Q: What surface does the nanobody cover on its target, a bacterial cupin domain-containing protein?

Target sequence: MEKHNLKHLGDGIVESWKSFNISQVNSNNVRFRVMENVTASWHSHSTSDELFYVISGTVHIDTEDGTHTLSANELLIVPAKTKHRARVEGKATLLVIDKIE

Starting nanobody: QVQLQESGGGLVQAGGSLRLSCAVSGSLSSSSSLDWYRQAPGKQRELVASLFDRDGAIYADSVKGRFTITRDNAKNTVYLQMNSLKPEDTAVYYCHAGDGSLRLGRRGARYWGQGTQVTVSS

This is the structural model for those sequences.
């Protein structure tokens, strides 16, 4: 097993959109993501939930019913079948946990 | 070793559509991205669209609303649907895969296809 420092995991990453698989927990991926001035496309997951946890910066999760704005140390679980997109102005780092397919 | 093979390029009139395909052979980790880049003559290669499985996609501003990246996991193939093509979309289009596993370091392994020419005439 290996400890990960989330504050420093993104050090040296220059890409404005990057995702890494840190590890798996049971049947779920634990991914680290960097986003800078990007908006992901609208999408949904038919059978699985998705967790967004913000490490640094601000992430907007847009849904059909409104926008959830997450700051550092906040998380949102997007249930299956919920149309959503992640949007970032500036730079943010986050964990994304979703089902292994 | 991972190999990427693009197809679907060609000559099309402005306003037309093309669909590019990229067949992936070999194994990529679950943290891999599949991307399309393009390079016009005399310009630097630029990101067009990027897809991480299940994470949605991002697009260059110049193609938003016109291009769509999708993946068929069963066929291990990524597609780029290009609608409302403009002469400025003329370029060689490259499929790219980035294996972002932390075991491979922050850069990870990177794989490029040979490219397919898209030419949009006015």
């Amino acid at each position: 097993m290996e400890k990960h420092n989330l504050k420093h995991l993104g050090d040296g990453i220059v890409e404005s959109w990057k995702s890494f698989n840190i590890s798996q927990v049971n049947s779920n991926n634990v991914r680290f993501r960097v986003m800078e001035n990007v908006t992901a496309s609208w999408h949904s997951h038919s059978t699985s939930d998705e967790l967004f946890y913000v490490i640094s910066g601000t992430v907007h999760i847009d849904t059909e019913d409104g926008t959830h704005t997450l700051s550092a140390n906040e998380l949102l679980i997007v249930p299956a079948k919920t149309k959503h997109r992640a949007r970032v102005e500036g730079k943010a780092t986050l964990l994304v946990i979703d089902k292994i397919e | 070793q991972v190999q990427l093979q693009e197809s679907g390029g060609g000559l099309v009139q402005a306003g037309g559509s093309l669909r590019l395909s990229c067949a992936v052979s070999g194994s990529l980790s679950s943290s891999s991205s599949l991307d399309w880049y393009r390079q016009a003559p005399g310009k630097q290669r630029e990101l067009v669209a990027s897809l991480f499985d299940r994470d949605g996609a991002i697009y260059a501003d110049s193609v938003k609303g016109r291009f769509t990246i999708t993946r068929d996991n069963a066929k291990n193939t990524v597609y780029l649907q290009m609608n409302s093509l403009k002469p400025e979309d003329t370029a060689v289009y490259y499929c790219h895969a980035g294996d972002g596993s932390l075991r491979l370091g922050r850069r990870g392994a990177r794989y490029w296809g040979q490219g397919t020419q898209v030419t949009v005439s006015s």

A: It covers the target strand around Trp17 to Ile22, neighbouring strands bearing Arg31, Arg33 and Val38, and a loop carrying His43 and His45. All structures and binding effects here are computed, not measured. Residues belong to the nanobody unless marked as the target's, and numbering is sequential along each chain.

Q: Does the mutant with Gly98 to Gln and Ser101 to Trp, both in CDR3, gain or lose affinity?

A: It gains a great deal of predicted affinity and becomes the best design so far. Neither old residue makes steady contact. Gln98 now rests on target Phe20, Trp101 spreads over target Asn21 to Gln24, and in a shifted pose Gly100 pairs its backbone with target Asn21. Burying more surface probably helps, though neither replacement is tested alone.

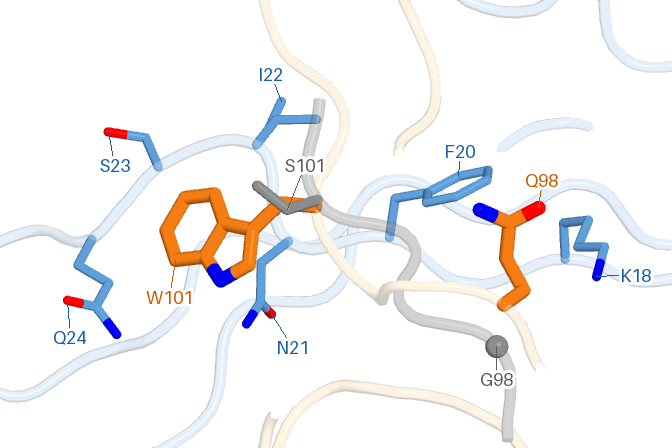
Ser101 to Trp and Gly98 to Gln near target Phe20 to Gln24, with old side chains gray, new ones orange and target residues blue. These views use one predicted model apiece and draw its polar contacts as dashes; the text counts only contacts that most of the models share.

Q: Does Phe52 to Val in CDR2, with Leu102 to Pro, outperform that design?

A: No, it is predicted to underperform badly. Of Phe52's partners, target Trp17, Arg33 and Ala40, valine keeps only Trp17. Pro102 loses leucine's contacts with target Leu9, Phe20 and Ile22, along with the backbone hydrogen bond to target Asn21, perhaps because proline has no amide hydrogen.

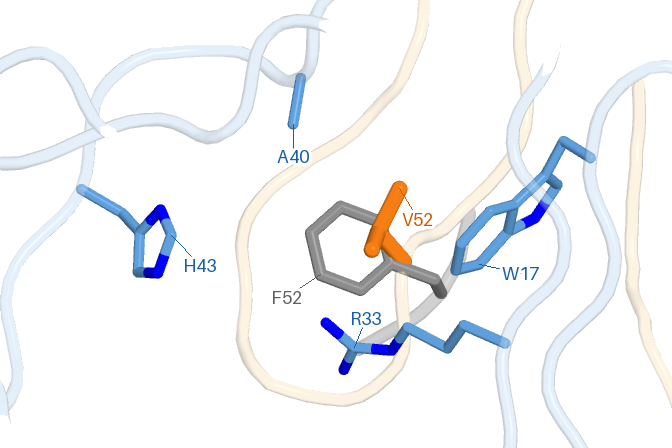
Phe52 to Val, with target Trp17, Arg33, Ala40 and His43.

Q: I only have budget for improvements. Does Asp35 to Tyr in CDR1, with Tyr59 to Phe in CDR2, qualify?

A: It doesn't; predicted binding falls sharply. Tyr35 lies against target Lys18 and hydrogen-bonds to the backbone of target Ser19, but gives up aspartate's salt bridge with that lysine. Position 59 only grazes the target either way. The bulky tyrosine may be what shifts the pose.

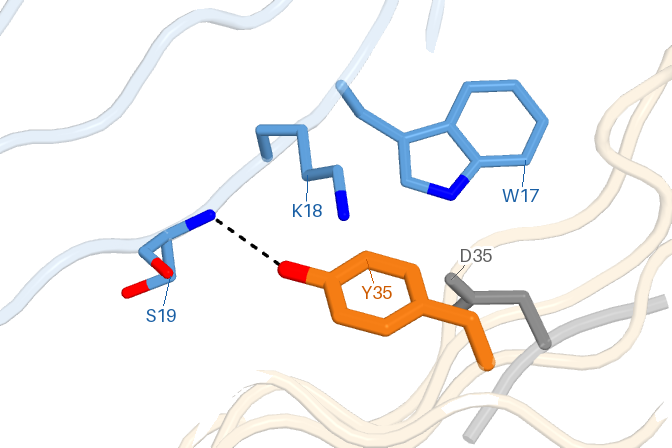
Asp35 to Tyr, with target Trp17, Lys18 and Ser19.

Q: What are Ser33 to Glu in CDR1 and Gln98 to Trp likely to do to binding?

A: They are expected to diminish it. Unlike the nearly idle serine, Glu33 hydrogen-bonds to target Trp17 and Ser19, while Trp98 adds target Ile13 and Lys18 to glutamine's contact with Phe20. But the pose moves, and Ser50 and Ile58 lose their contacts with target Trp17, which may outweigh the additions.

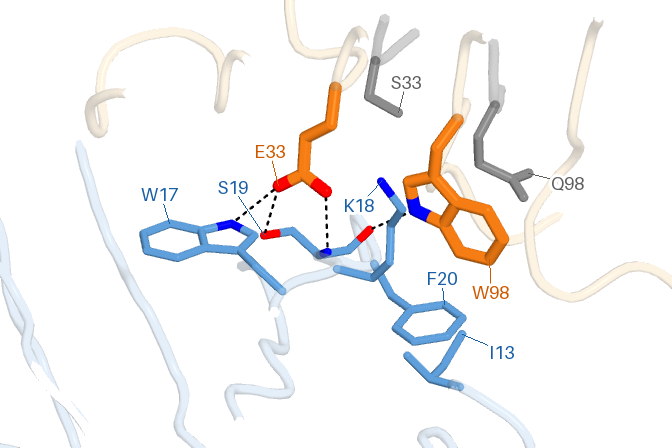
Gln98 to Trp and Ser33 to Glu, with target Ile13 and Trp17 to Phe20.

Q: Is affinity gained or lost with Ile58 to Leu in CDR2 and Arg107 to Leu in CDR3?

A: It is gained in the prediction, making this the best design so far. Leu58 meets the same target residues as isoleucine: Trp17, Val38 and Ala40. Leu107 stays on target Phe20, shedding both a salt bridge with target Glu15 and a positive charge beside target Lys18. Relieving that repulsion may help, and Gln98 now hydrogen-bonds to the lysine, though Asp35's salt bridge to it goes.

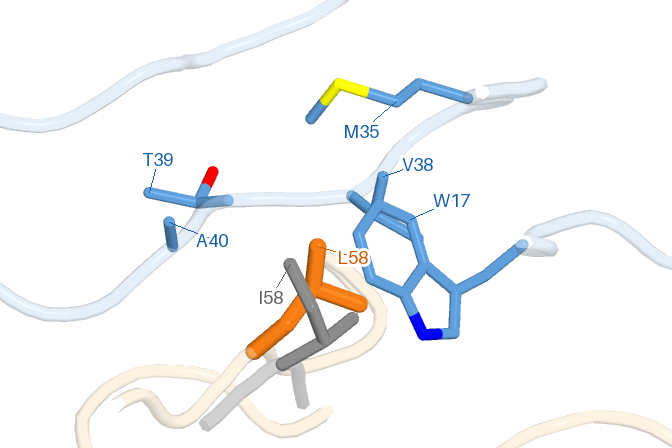
Ile58 to Leu, with target Trp17, Met35 and Val38 to Ala40.

Q: Does Leu102 to Val with Gly105 to Thr, both in CDR3, beat the new design?

A: No, it is modelled as far weaker. The shorter Val102 keeps target Ile22 and reaches target Leu9 but leaves Phe20, while Thr105 presses on target Glu2, which glycine only brushes. The pose shifts, breaking the backbone bonds of Tyr59 and Asp61 to target Thr39 and Asn37, a plausible cost.

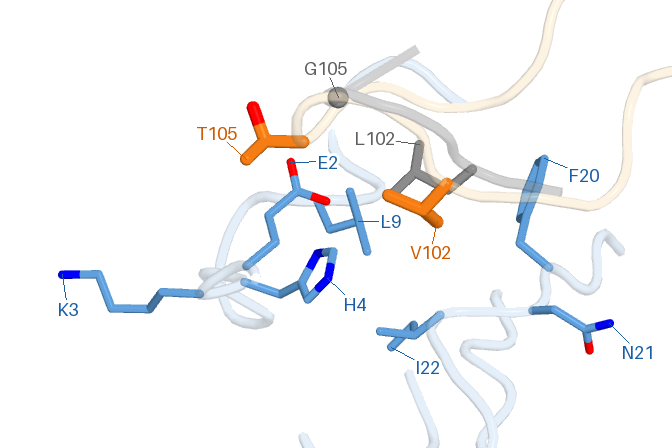
Leu102 to Val and Gly105 to Thr, with target Glu2 to His4, Leu9 and Phe20 to Ile22.

Q: Would Gly56 to Phe in CDR2, with Leu102 to Tyr, earn a place in my budget?

A: It would; predicted binding rises, and this becomes the best design so far. Phe56 lies against target His43 and His45, where glycine has no steady contact. Tyr102 keeps leucine's hold on target Phe20, Asn21 and Ile22 and adds target His4 and Leu9. Both rings seem to cover extra surface without costing existing contacts.

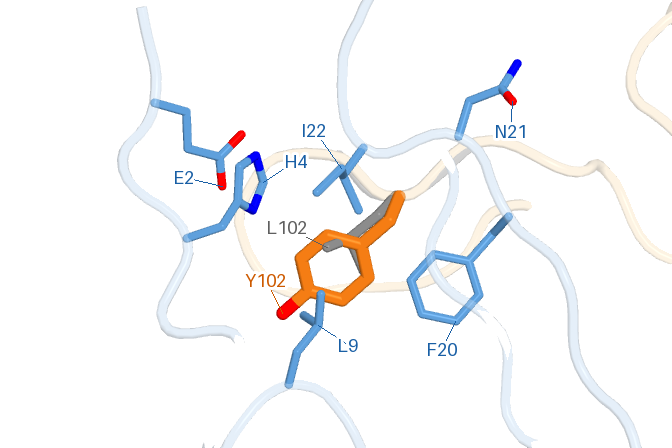
Leu102 to Tyr, with target Glu2, His4, Leu9 and Phe20 to Ile22.

Q: What should I expect from Phe56 to Glu with Leu58 to Val?

A: Little predicted change, so Phe56 and Leu58 stay. Glu56 loses target His45 and sits near the like-charged target Glu50, but hydrogen-bonds to target His43, which may compensate. Val58 drops target Thr39 while keeping the nonpolar contacts with Trp17, Val38 and Ala40.

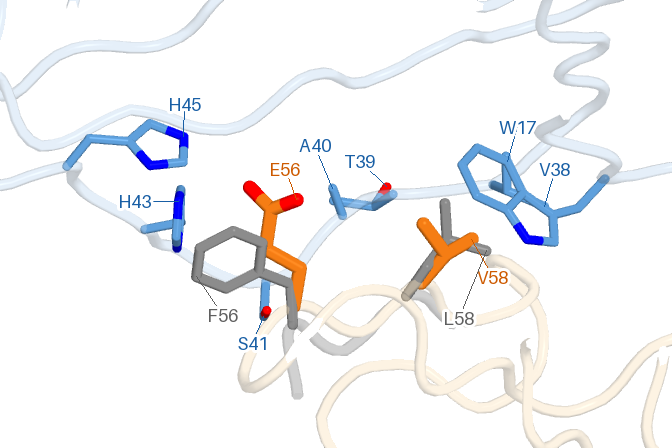
Leu58 to Val and Phe56 to Glu, with target Trp17, Val38 to Ser41, His43 and His45.

Q: Does Ser50 to Ala in CDR2, with Leu58 to Met, gain or lose affinity?

A: It loses heavily in the prediction. Met58 keeps all of leucine's contacts and adds target Met35. Ala50 still touches target Trp17 but lacks the hydroxyl for serine's hydrogen bond to it. That loss may matter, as may Asp53's vanished salt bridge with target Arg33.

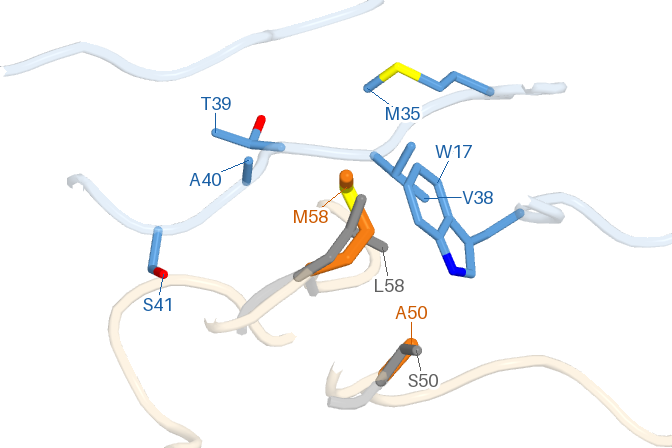
Leu58 to Met and Ser50 to Ala, with target Trp17, Met35 and Val38 to Ser41.

Q: Does Ser50 to Tyr with Leu107 to Gly outperform the best design so far?

A: No, it is predicted to do far worse. No reliable binding pose emerges, so there are no new contacts to interpret. Tyrosine may be too large for serine's spot against target Trp17, and glycine has no side chain to replace leucine's on target Lys18 and Phe20.

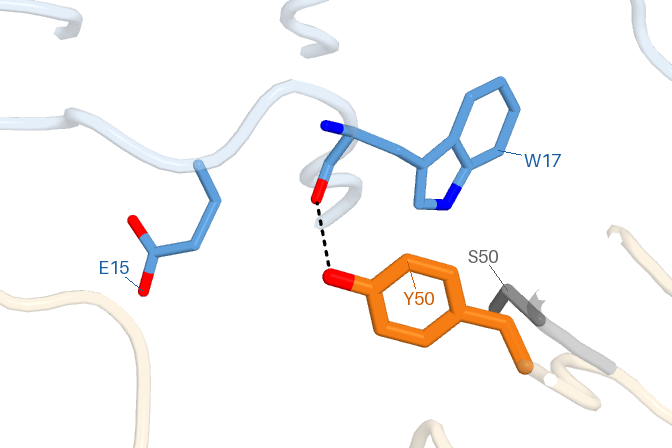
Ser50 to Tyr, with target Glu15 and Trp17.

Q: Does Leu58 to His with Tyr59 to Val qualify as an improvement?

A: It doesn't; computed binding drops steeply. The more polar His58 keeps target Trp17 and Val38 but loses Thr39 and Ala40, and Val59 lacks tyrosine's backbone bond to target Thr39. Ser50 also leaves target Trp17, suggesting that the whole patch loosens.

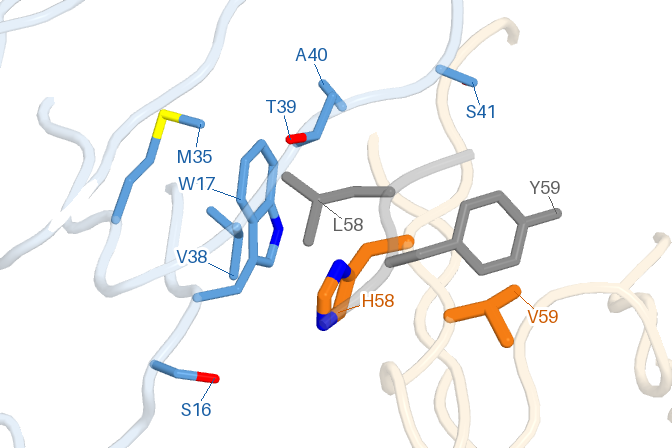
Leu58 to His and Tyr59 to Val, with target Ser16, Trp17, Met35 and Val38 to Ser41.

Q: What are Trp101 to Glu and Tyr102 to Ala likely to do?

A: They are expected to weaken binding greatly. Glu101 makes no steady contact where tryptophan covers target Asn21, Ser23 and Gln24. Ala102 keeps only target Phe20, losing His4, Leu9, Ile22 and the backbone bond to Asn21. Removing both rings probably strips away much of CDR3's grip.

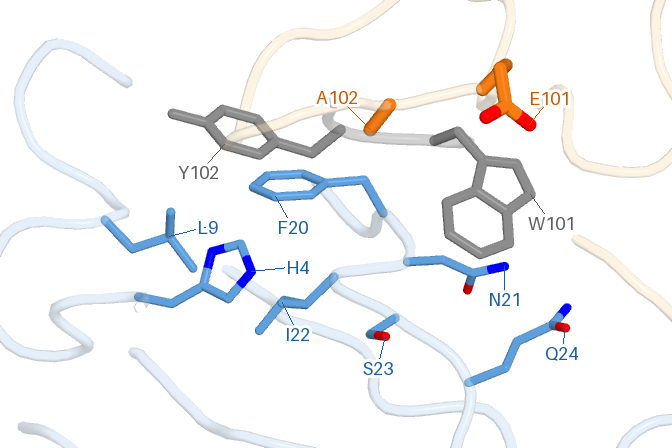
Tyr102 to Ala and Trp101 to Glu, with target His4, Leu9 and Phe20 to Gln24.

Q: Which way does affinity go with Ser50 to Ile and Trp101 to Leu?

A: Far down, by prediction. This mutant finds no dependable pose, so any explanation is tentative. Isoleucine cannot make serine's hydrogen bond to target Trp17, and leucine offers less surface than tryptophan to target Asn21, Ser23 and Gln24.

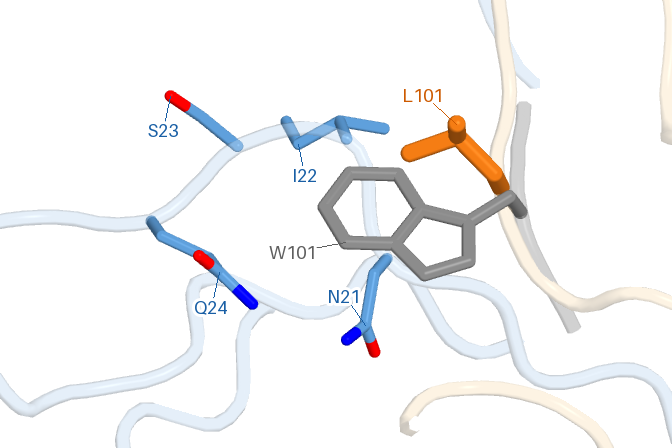
Trp101 to Leu, with target Asn21 to Gln24.

Q: Does Arg103 to Phe with Leu107 to Ile, both in CDR3, come out ahead?

A: No, it is predicted to fall behind. Either residue at 103 merely skims target Glu2. Ile107 keeps target Phe20 but trades Lys18 for Ile13, while Leu58 loses target Thr39 and Trp101 loses target Ser23. These small changes don't clearly explain the decline.

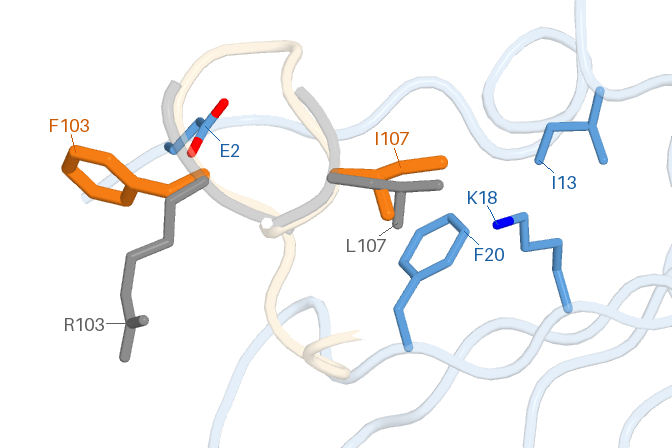
Leu107 to Ile and Arg103 to Phe, with target Glu2, Ile13, Lys18 and Phe20.

Q: Is Phe56 to Asn with Leu58 to Asn worth paying for?

A: It isn't; modelled binding is much weaker. Asn56 keeps target His43 but not His45, and Asn58 keeps only target Trp17. The pose shifts and Ser50's hydrogen bond breaks. A small polar amide probably suits target Val38 and Ala40 poorly.

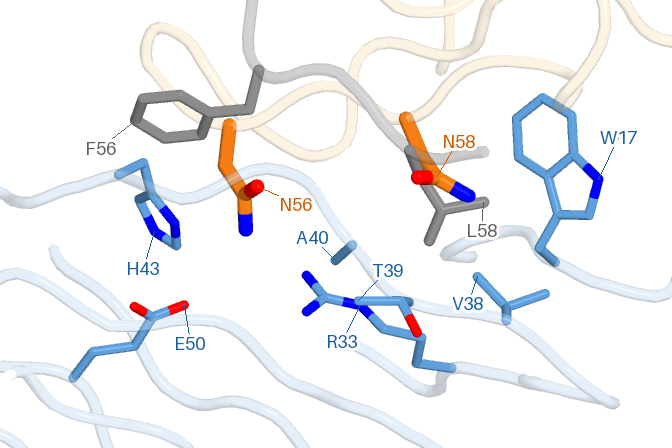
Leu58 to Asn and Phe56 to Asn, with target Trp17, Arg33, Val38 to Ala40, His43 and Glu50.

Q: What is the likely effect of Phe56 to His with Leu58 to Trp?

A: A large predicted loss. His56 hydrogen-bonds to target His43 and leaves His45, much as the tolerated glutamate does, so suspicion falls on Trp58. It loses target Thr39 and Ala40, and its bulk may be why Leu47's contact and Ser50's hydrogen bond with target Trp17 disappear.

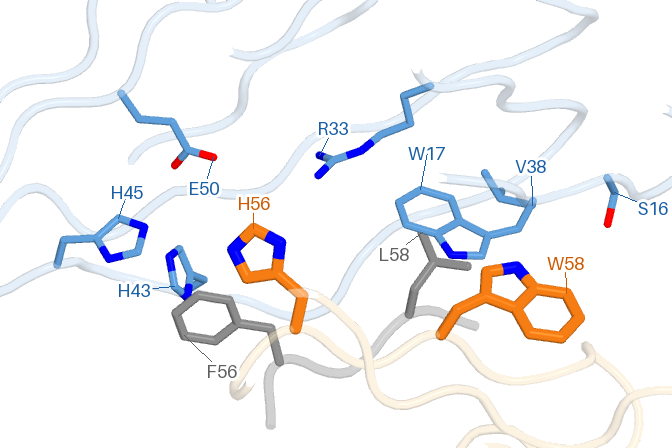
Leu58 to Trp and Phe56 to His, with target Ser16, Trp17, Arg33, Val38, His43, His45 and Glu50.

Q: Which design is best overall?

A: The one carrying Gly56 to Phe, Ile58 to Leu, Gly98 to Gln, Ser101 to Trp, Leu102 to Tyr and Arg107 to Leu. It is predicted to bind far better than the start, with a confidently modelled interface.

Final nanobody: QVQLQESGGGLVQAGGSLRLSCAVSGSLSSSSSLDWYRQAPGKQRELVASLFDRDFALYADSVKGRFTITRDNAKNTVYLQMNSLKPEDTAVYYCHAQDGWYRLGRLGARYWGQGTQVTVSS

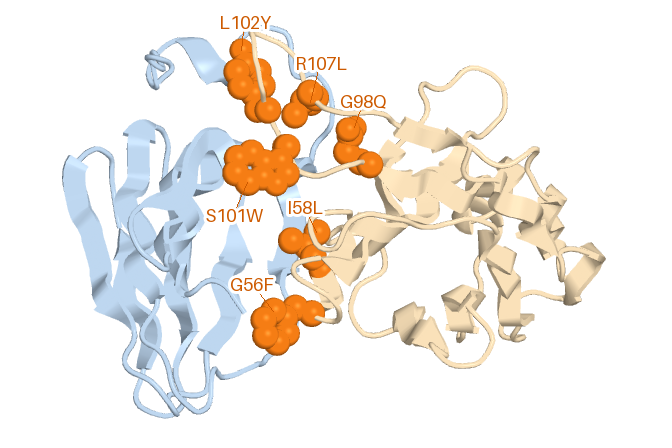
The whole final complex, with the target pale blue, the binder pale orange and side chains that differ from the start as orange spheres.

Q: What does this target want from a binder?

A: With the caveat that every replacement is tested in a pair, the predictions favor two anchored patches. Around target Trp17 they favor a small hydrogen-bonding serine at 50, phenylalanine at 52 and a compact aliphatic residue at 58. Nearby, Asp53 pairs with target Arg31 and Arg33, and backbone bonds run along target Asn37 to Ser41. Position 56 seems more permissive, taking phenylalanine or glutamate against target His43.

Along target Phe20 to Gln24, they favor large aromatics at 101 and 102, with glutamine at 98 and leucine at 107 beside target Lys18. They disfavor replacing Ser50, putting polar or bulky residues at 58, shrinking 101 or 102, and adding contacts at the expense of those around target Trp17.